The binder covers a surface of the cystatin domain-containing protein from Giardia intestinalis where strands and their connecting loops present a largely hydrophobic patch, bordered by a more polar stretch of loop and helix near the N terminus.

The target sequence is: MLVGGWTELAPADINGKVREAAAAKIAEEVSGATIAEVIKASSQVVRGVNTMLLTRLSTGAHYIVVVWFDLKNYVVTTLKEYTGSLASFTWPIRE

The starting binder, a nanobody (VHH), is: QVQLVESGGGLVQAGGSLRLSCAASRSLDSTYIMGWYRQAPGKQRELVADILSNGYANYADSVKGRFTIARDNAKNTAYLQMNSLKPEDTAVYYCNADRADRYSSDLWGQGTQVTVSS

In silico complex, binder last:
Amino acid sequence: MLVGGWTELAPADINGKVREAAAAKIAEEVSGATIAEVIKASSQVVRGVNTMLLTRLSTGAHYIVVVWFDLKNYVVTTLKEYTGSLASFTWPIRE
Amino acid sequence: QVQLVESGGGLVQAGGSLRLSCAASRSLDSTYIMGWYRQAPGKQRELVADILSNGYANYADSVKGRFTIARDNAKNTAYLQMNSLKPEDTAVYYCNADRADRYSSDLWGQGTQVTVSS
């Protein structure tokens, strides 16, 4: 269990609408890139549900994506490149 | 297996009230959304209201201000208070639990009939 009410989930279990929203935003913002792999995922209950993904793109770059489901729509609220090492990766969660 | 059991339906005159309950047979994790859908004969099933474990709720426009959804996590139960009922609210009401973050088997109750006479 993570700090701030975040709970990890297996990448294979991620909701298809979350994946679809993330993929669409990445394709739009990163020159038609696709998600090659979701490496890690976590979720959080807020005024809706946030799902945060660590992705590897078709370009080889890594991106952190947050998808917010507000009980109506799936919306990408964060798209940020991660340039650190995977071995030292920690979720960018405020303490 | 988790089961959802609805109760509280029935026949009521327009302007009346009913309270529906939906009890899950075991604890659901915090990412489940519990709620009600309804289906009138010949119509598609539509969302009425749903609620997260932290109390954040969403309502269909047609019921906003008349219906209130609440959730008791300790009892694994959601409640739908239906006030100022109209004949248009007549339907079978189905309890549902689903997850926003991951694939899950959608959990549905067997349904409870609500009939509002004019």

Residues are numbered sequentially along each chain, not by an antibody scheme. Every effect comes from comparing modelled interfaces, so structures and outcomes alike are computed rather than measured. Each design is made from the current lead, initially the starting nanobody.

Carrying Leu52→Trp + Asn58→Val + Asp101→Tyr, the binder forms a predicted interaction far weaker than that of the current lead. In the lead's CDR2 loop, Leu52 rests against target Val45, Gly48, Val49 and Leu71, and Asn58 against target Leu71 and Lys72. In CDR3, Asp101 touches target Leu9 and hydrogen-bonds to target Ser43 and, backbone to backbone, Asn15. Two large rings may crowd these sites, but the variant cannot be placed reliably, so its contacts are unknown.

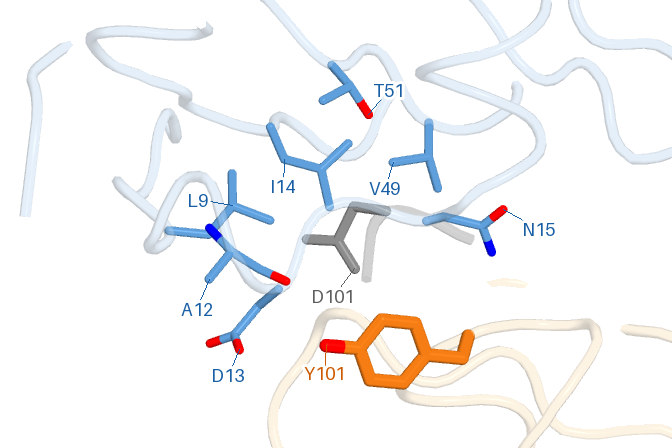
Asp101→Tyr is overlaid on the lead's pose near target Leu9, Asn15 and Thr51, with the old side chain gray, the new one orange and target residues blue. Here and below, any dashes link polar atoms that lie close in one sampled model; the text counts only contacts that most of the models share.

With Asp101→Ile + Tyr103→Ile, the binder is predicted to hold the target far less firmly. The lead's Tyr103 pairs its backbone with that of target Asp13. Isoleucine could in principle keep such a bond, but at position 101 it offers no polar side chain to target Ser43. No dependable pose emerges to separate the effects.

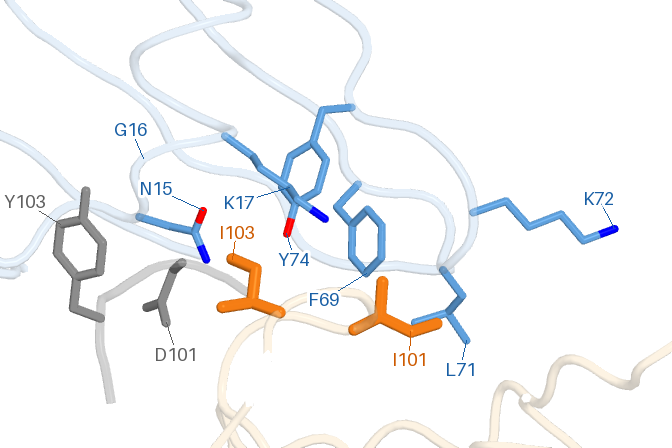
Asp101→Ile + Tyr103→Ile is overlaid on the lead's pose near target Asn15, Phe69 and Tyr74.

With Asp101→Thr + Arg102→Lys in place, modelled engagement of the target is far worse than by the current lead. Binder Arg102 lies against target Leu9 and Asp13, and lysine preserves its charge, whereas threonine removes the neighbouring carboxylate. Suspicion therefore falls on position 101, although the new contacts are unresolved.

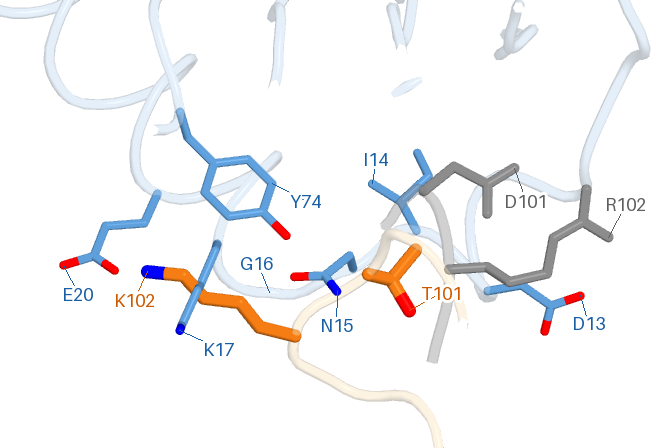
Asp101→Thr + Arg102→Lys is superimposed on the lead near target Asp13, Ile14 and Asn15.

Against the current lead, the Asp101→Phe + Arg102→Gly + Tyr103→Pro variant loses heavily on predicted affinity. It has no convincing pose, and each replacement could disturb CDR3. Phenylalanine cannot hydrogen-bond through its side chain to target Ser43, glycine loosens the loop, and proline restricts the backbone that pairs with target Asp13.

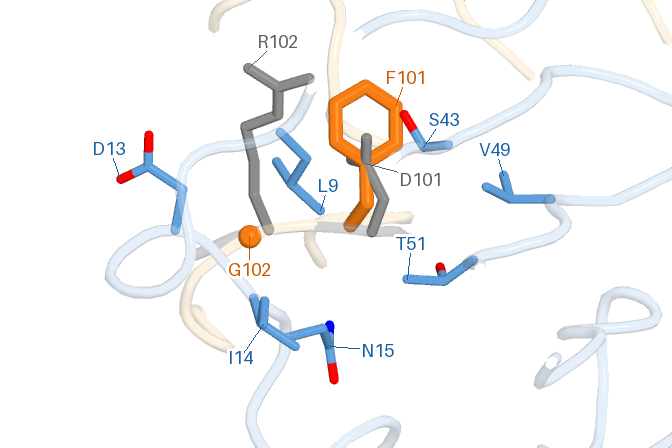
Asp101→Phe + Arg102→Gly is shown with target Leu9, Asp13 and Ser43.

Carrying Tyr56→Asp + Arg102→Ser, the binder is expected to interact far more weakly than the current lead. The ring of Tyr56, in CDR2, covers target Arg47, Gly48 and Leu71, while Arg102 reaches target Leu9 and Asp13. Shortening both side chains probably sacrifices packing in two loops at once, though the variant's position remains uncertain.

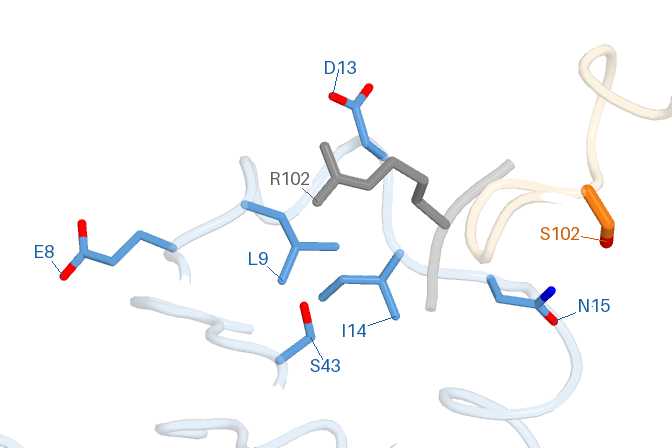
Arg102→Ser is overlaid on the lead's pose near target Glu8, Leu9 and Asp13.

With Asn54→Leu + Tyr56→Glu + Tyr103→Asp, the modelled binder holds the target less firmly. The lead's Asn54 touches target Val45 and hydrogen-bonds to the backbone of Val46. Leucine lacks that polar group, glutamate removes a packing ring, and aspartate brings like charge near target Asp13. Without a trustworthy pose, these remain possible causes only.

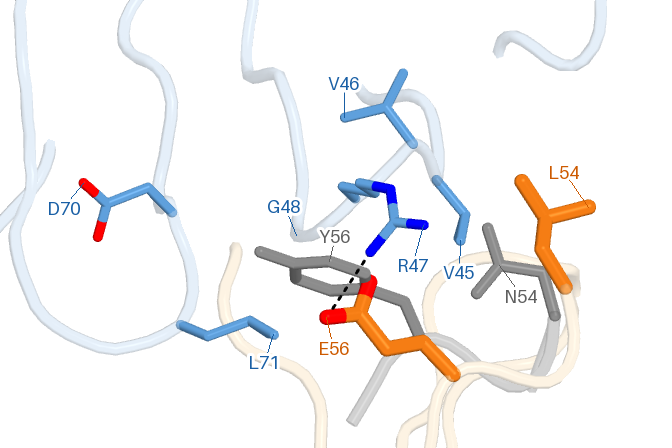
Asn54→Leu + Tyr56→Glu is shown with target Val45, Val46, Arg47 and Leu71.

With Thr31→Leu + Ile33→Asp + Leu52→Met in place, predicted engagement is far poorer than by the current lead. In CDR1, Thr31 only grazes target Ser43 and Val45, but Ile33 sits against target Phe69 and Leu71. Burying a charge on those hydrophobic residues is likely to be costly, although no clear arrangement of the complex confirms this.

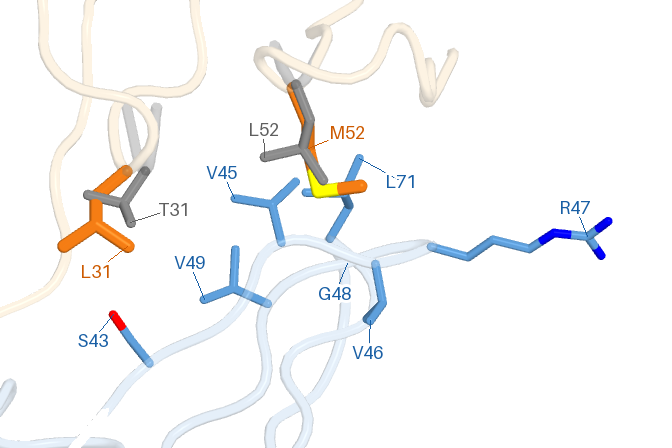
Thr31→Leu + Leu52→Met is superimposed on the lead near target Ser43, Val45 and Leu71.

Against the current lead, the Asn58→Ile + Arg102→Lys + Tyr103→Phe variant wins on predicted affinity. Ile58 keeps contact with target Leu71 but not Lys72, Lys102 keeps target Asp13 but not Leu9, and Phe103 preserves the backbone bond to target Asp13. Elsewhere, binder Ala100 gains a backbone hydrogen bond to target Asn15, Asp101 meets target Thr51, and Tyr56 leaves target Gly48. CDR3 may thus be better seated, though no single replacement can claim the gain. All three are carried forward.

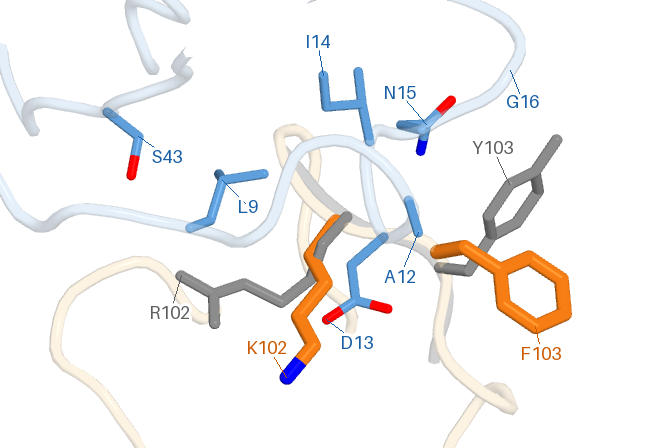
Arg102→Lys + Tyr103→Phe is shown with target Leu9, Asp13 and Asn15.

Carrying Asp50→Glu + Leu52→Asn + Tyr56→Met, the binder forms a far weaker computed interaction than the current lead. Its Asp50 merely brushes target Leu71 beforehand, whereas Leu52 and Tyr56 together cover target Val45, Arg47, Gly48 and Leu71. A polar amide and a flexible chain plausibly cover this patch poorly, but the new contacts cannot be established.

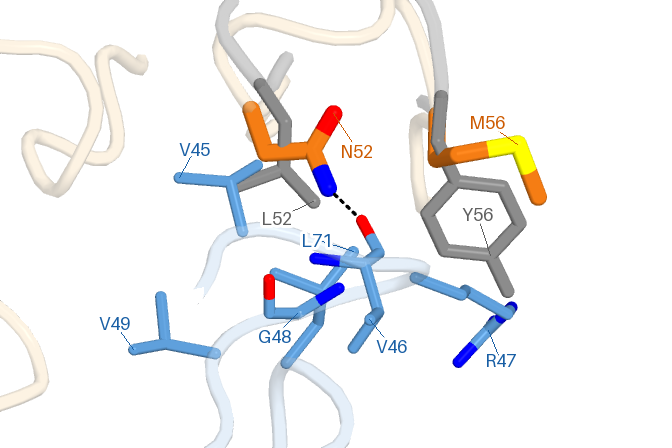
Leu52→Asn + Tyr56→Met is shown with target Val45, Arg47 and Leu71.

With Thr31→Arg + Asn54→Ile, the binder is predicted to hold the target far more firmly. Where threonine hardly reaches the surface, Arg31 hydrogen-bonds to target Ser43 and the backbone of Thr7 and Glu8, and lies along target Thr7 and Val45. Its length and multiple hydrogen-bond donors suit exposed backbone carbonyls. Ile54 trades a hydrogen bond for packing against target Leu2, Val45 and Val46, while Asp101 loses contact with target Thr51. Both replacements enter the current lead.

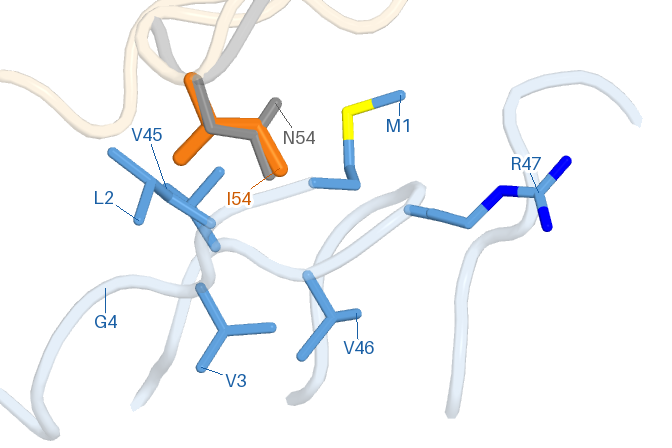
Asn54→Ile is shown with target Leu2, Val45 and Val46.

With Arg31→Ser + Lys102→Gln + Phe103→Asp in place, the target is expected to be engaged far worse than by the current lead. Ser31 only skims target Ser43 and Val45. Gln102 still touches target Asp13, and Asp103 keeps its backbone bond while adding contact with target Asn15 and a hydrogen bond to the backbone of Gly16. The lost arginine network is the likeliest cause, although the more negative charge near target Asp13 may contribute.

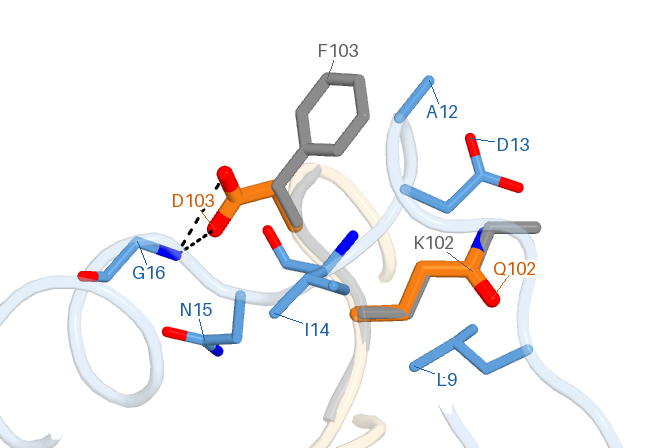
Lys102→Gln + Phe103→Asp is shown with target Asp13, Asn15 and Gly16.

Against the current lead, the Arg31→Asp + Asp101→Tyr + Lys102→Tyr variant loses by a wide margin on computed affinity. No reliable complex results. Aspartate cannot donate arginine's hydrogen bonds to target Thr7 and Glu8, and two tyrosines may fit poorly where CDR3 meets target Ser43 and Asp13.

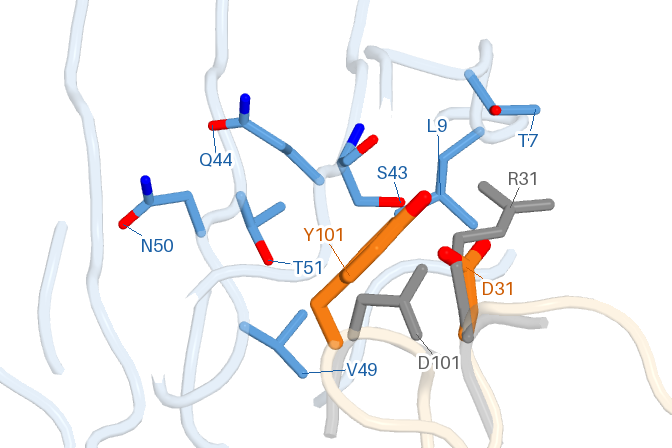
Arg31→Asp + Asp101→Tyr is overlaid on the lead's pose near target Thr7, Leu9 and Ser43.

Carrying Leu52→Glu + Tyr56→Asp + Asp101→Val, the binder has a far weaker predicted interaction than the current lead. Its placement is uncertain, but the chemistry appears inverted: acids replace the side chains covering target Val45 and Leu71, while a hydrophobic group replaces the hydrogen-bonding partner of target Ser43.

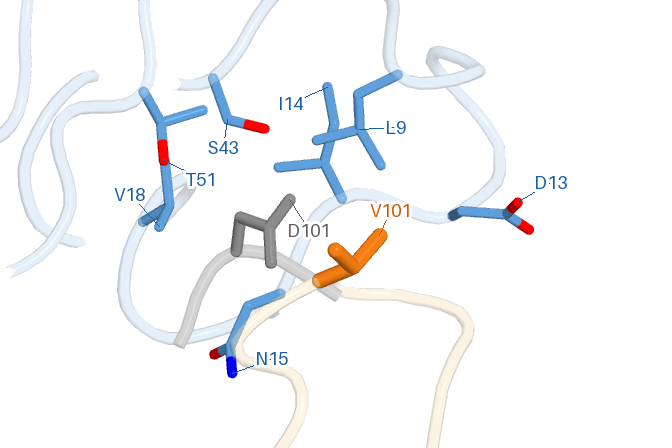
Asp101→Val is superimposed on the lead near target Leu9, Asn15 and Ser43.

With Ile54→Tyr + Tyr56→Asp, the modelled binder holds the target much less firmly. Tyrosine may be too bulky for the site of Ile54 among target Leu2, Val45 and Val46, though no settled pose shows this. An acid at binder position 56 again accompanies a loss, suggesting that attraction to target Arg47 cannot substitute for the ring's packing.

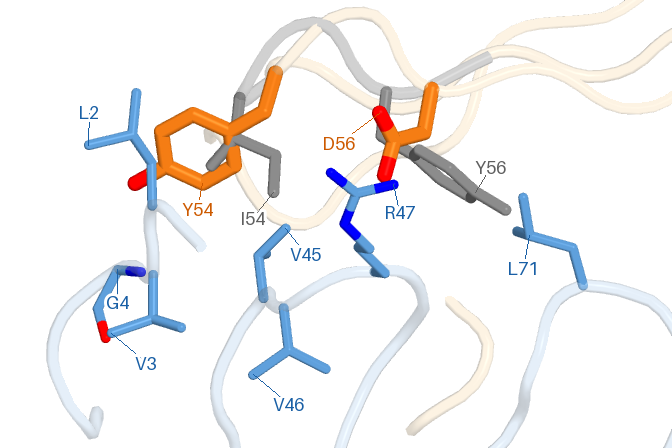
Ile54→Tyr + Tyr56→Asp is shown with target Leu2, Val45, Arg47 and Leu71.

With Asp50→Glu + Ile54→Asn + Ile58→Asn in place, predicted engagement is better than by the current lead. The longer Glu50 reaches target Leu71, where aspartate makes no steady contact. Asn54 recovers its hydrogen bond to the backbone of target Val46 and touches Val3 and Val45. However, Asn58 only grazes target Leu71, and binder Ile33 and Leu52 lose it, so the contacts do not fully explain the gain. All three replacements are kept, two of them restoring starting residues.

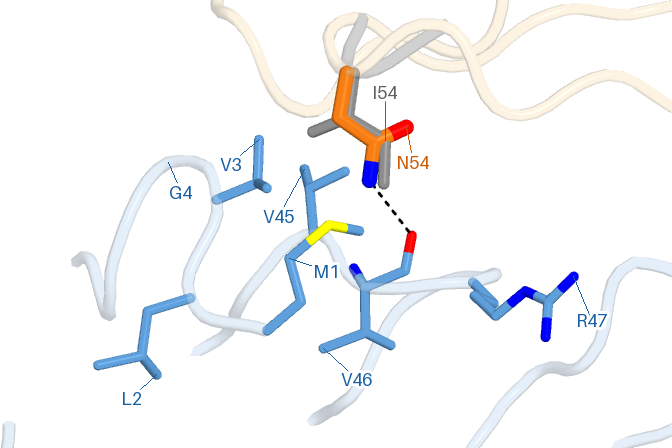
Ile54→Asn is shown with target Val3, Val45 and Val46.

Against the current lead, the Glu50→Asp + Lys102→Gly + Phe103→Asp variant falls far behind on predicted affinity. Shortening Glu50 probably withdraws it from target Leu71, and both Lys102 and Phe103 normally rest against target Asp13. A more flexible, more acidic CDR3 may suit that residue badly, but the new geometry is undetermined.

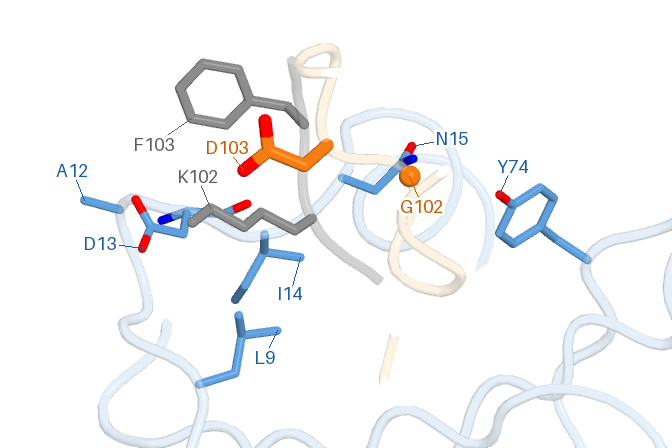
Lys102→Gly + Phe103→Asp is overlaid on the lead's pose near target Ala12, Asp13 and Asn15.

Carrying Asn58→Glu + Asp101→Met + Lys102→Arg, the binder forms a far weaker modelled interaction than the current lead. Asn58 makes little contact, and arginine at 102 is accommodated in the starting design. Although no firm pose is available, this points to the loss of Asp101 and its hydrogen bond to target Ser43.

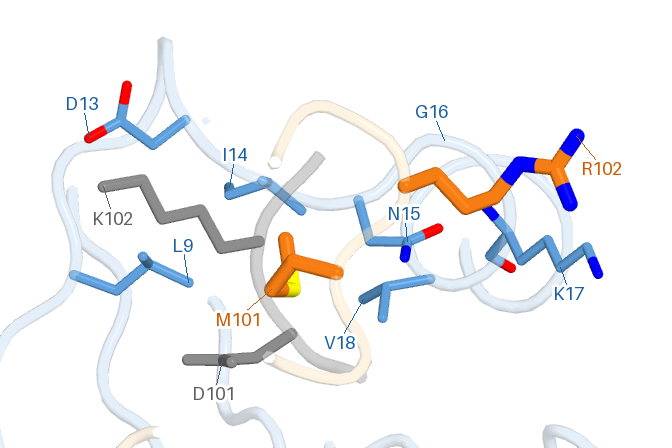
Asp101→Met + Lys102→Arg is superimposed on the lead near target Leu9, Asp13 and Asn15.

The best design overall carries Thr31→Arg + Asp50→Glu + Arg102→Lys + Tyr103→Phe. It is predicted to bind far better than the starting nanobody, with a confidently modelled interface.

Its sequence is: QVQLVESGGGLVQAGGSLRLSCAASRSLDSRYIMGWYRQAPGKQRELVAEILSNGYANYADSVKGRFTIARDNAKNTAYLQMNSLKPEDTAVYYCNADRADKFSSDLWGQGTQVTVSS

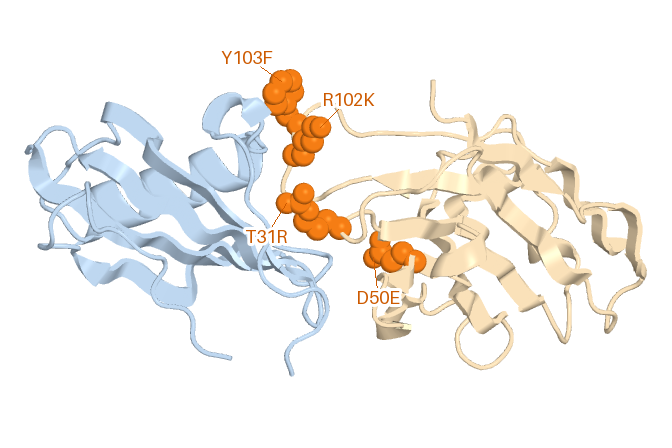
The final complex shows the target in pale blue and the binder in pale orange, with side chains that differ from the start as orange spheres.

The predictions favor a binder that meets the target's polar edge with hydrogen bonds and its hydrophobic patch with close packing. On the polar side, they favor a long donor, arginine, at binder position 31 to reach target Thr7, Glu8 and Ser43, and aspartate at 101, which no design replaces without a large loss. Lysine at 102 and an aromatic residue at 103 suit a CDR3 whose backbone pairs with target Asp13 and Asn15.

Over the patch, binder Ile33 and Ala100 cover target Phe69, Leu52 covers target Val45, and Tyr56 spans target Arg47 and Leu71. Glutamate at binder position 50 also reaches that leucine, while position 54 accommodates asparagine or isoleucine. The predictions disfavor acids at binder positions 33, 52, 56 and 103, and glycine or proline at the CDR3 contacts. Because every design changes several residues together, these preferences are inferences from recurring patterns and modelled contacts.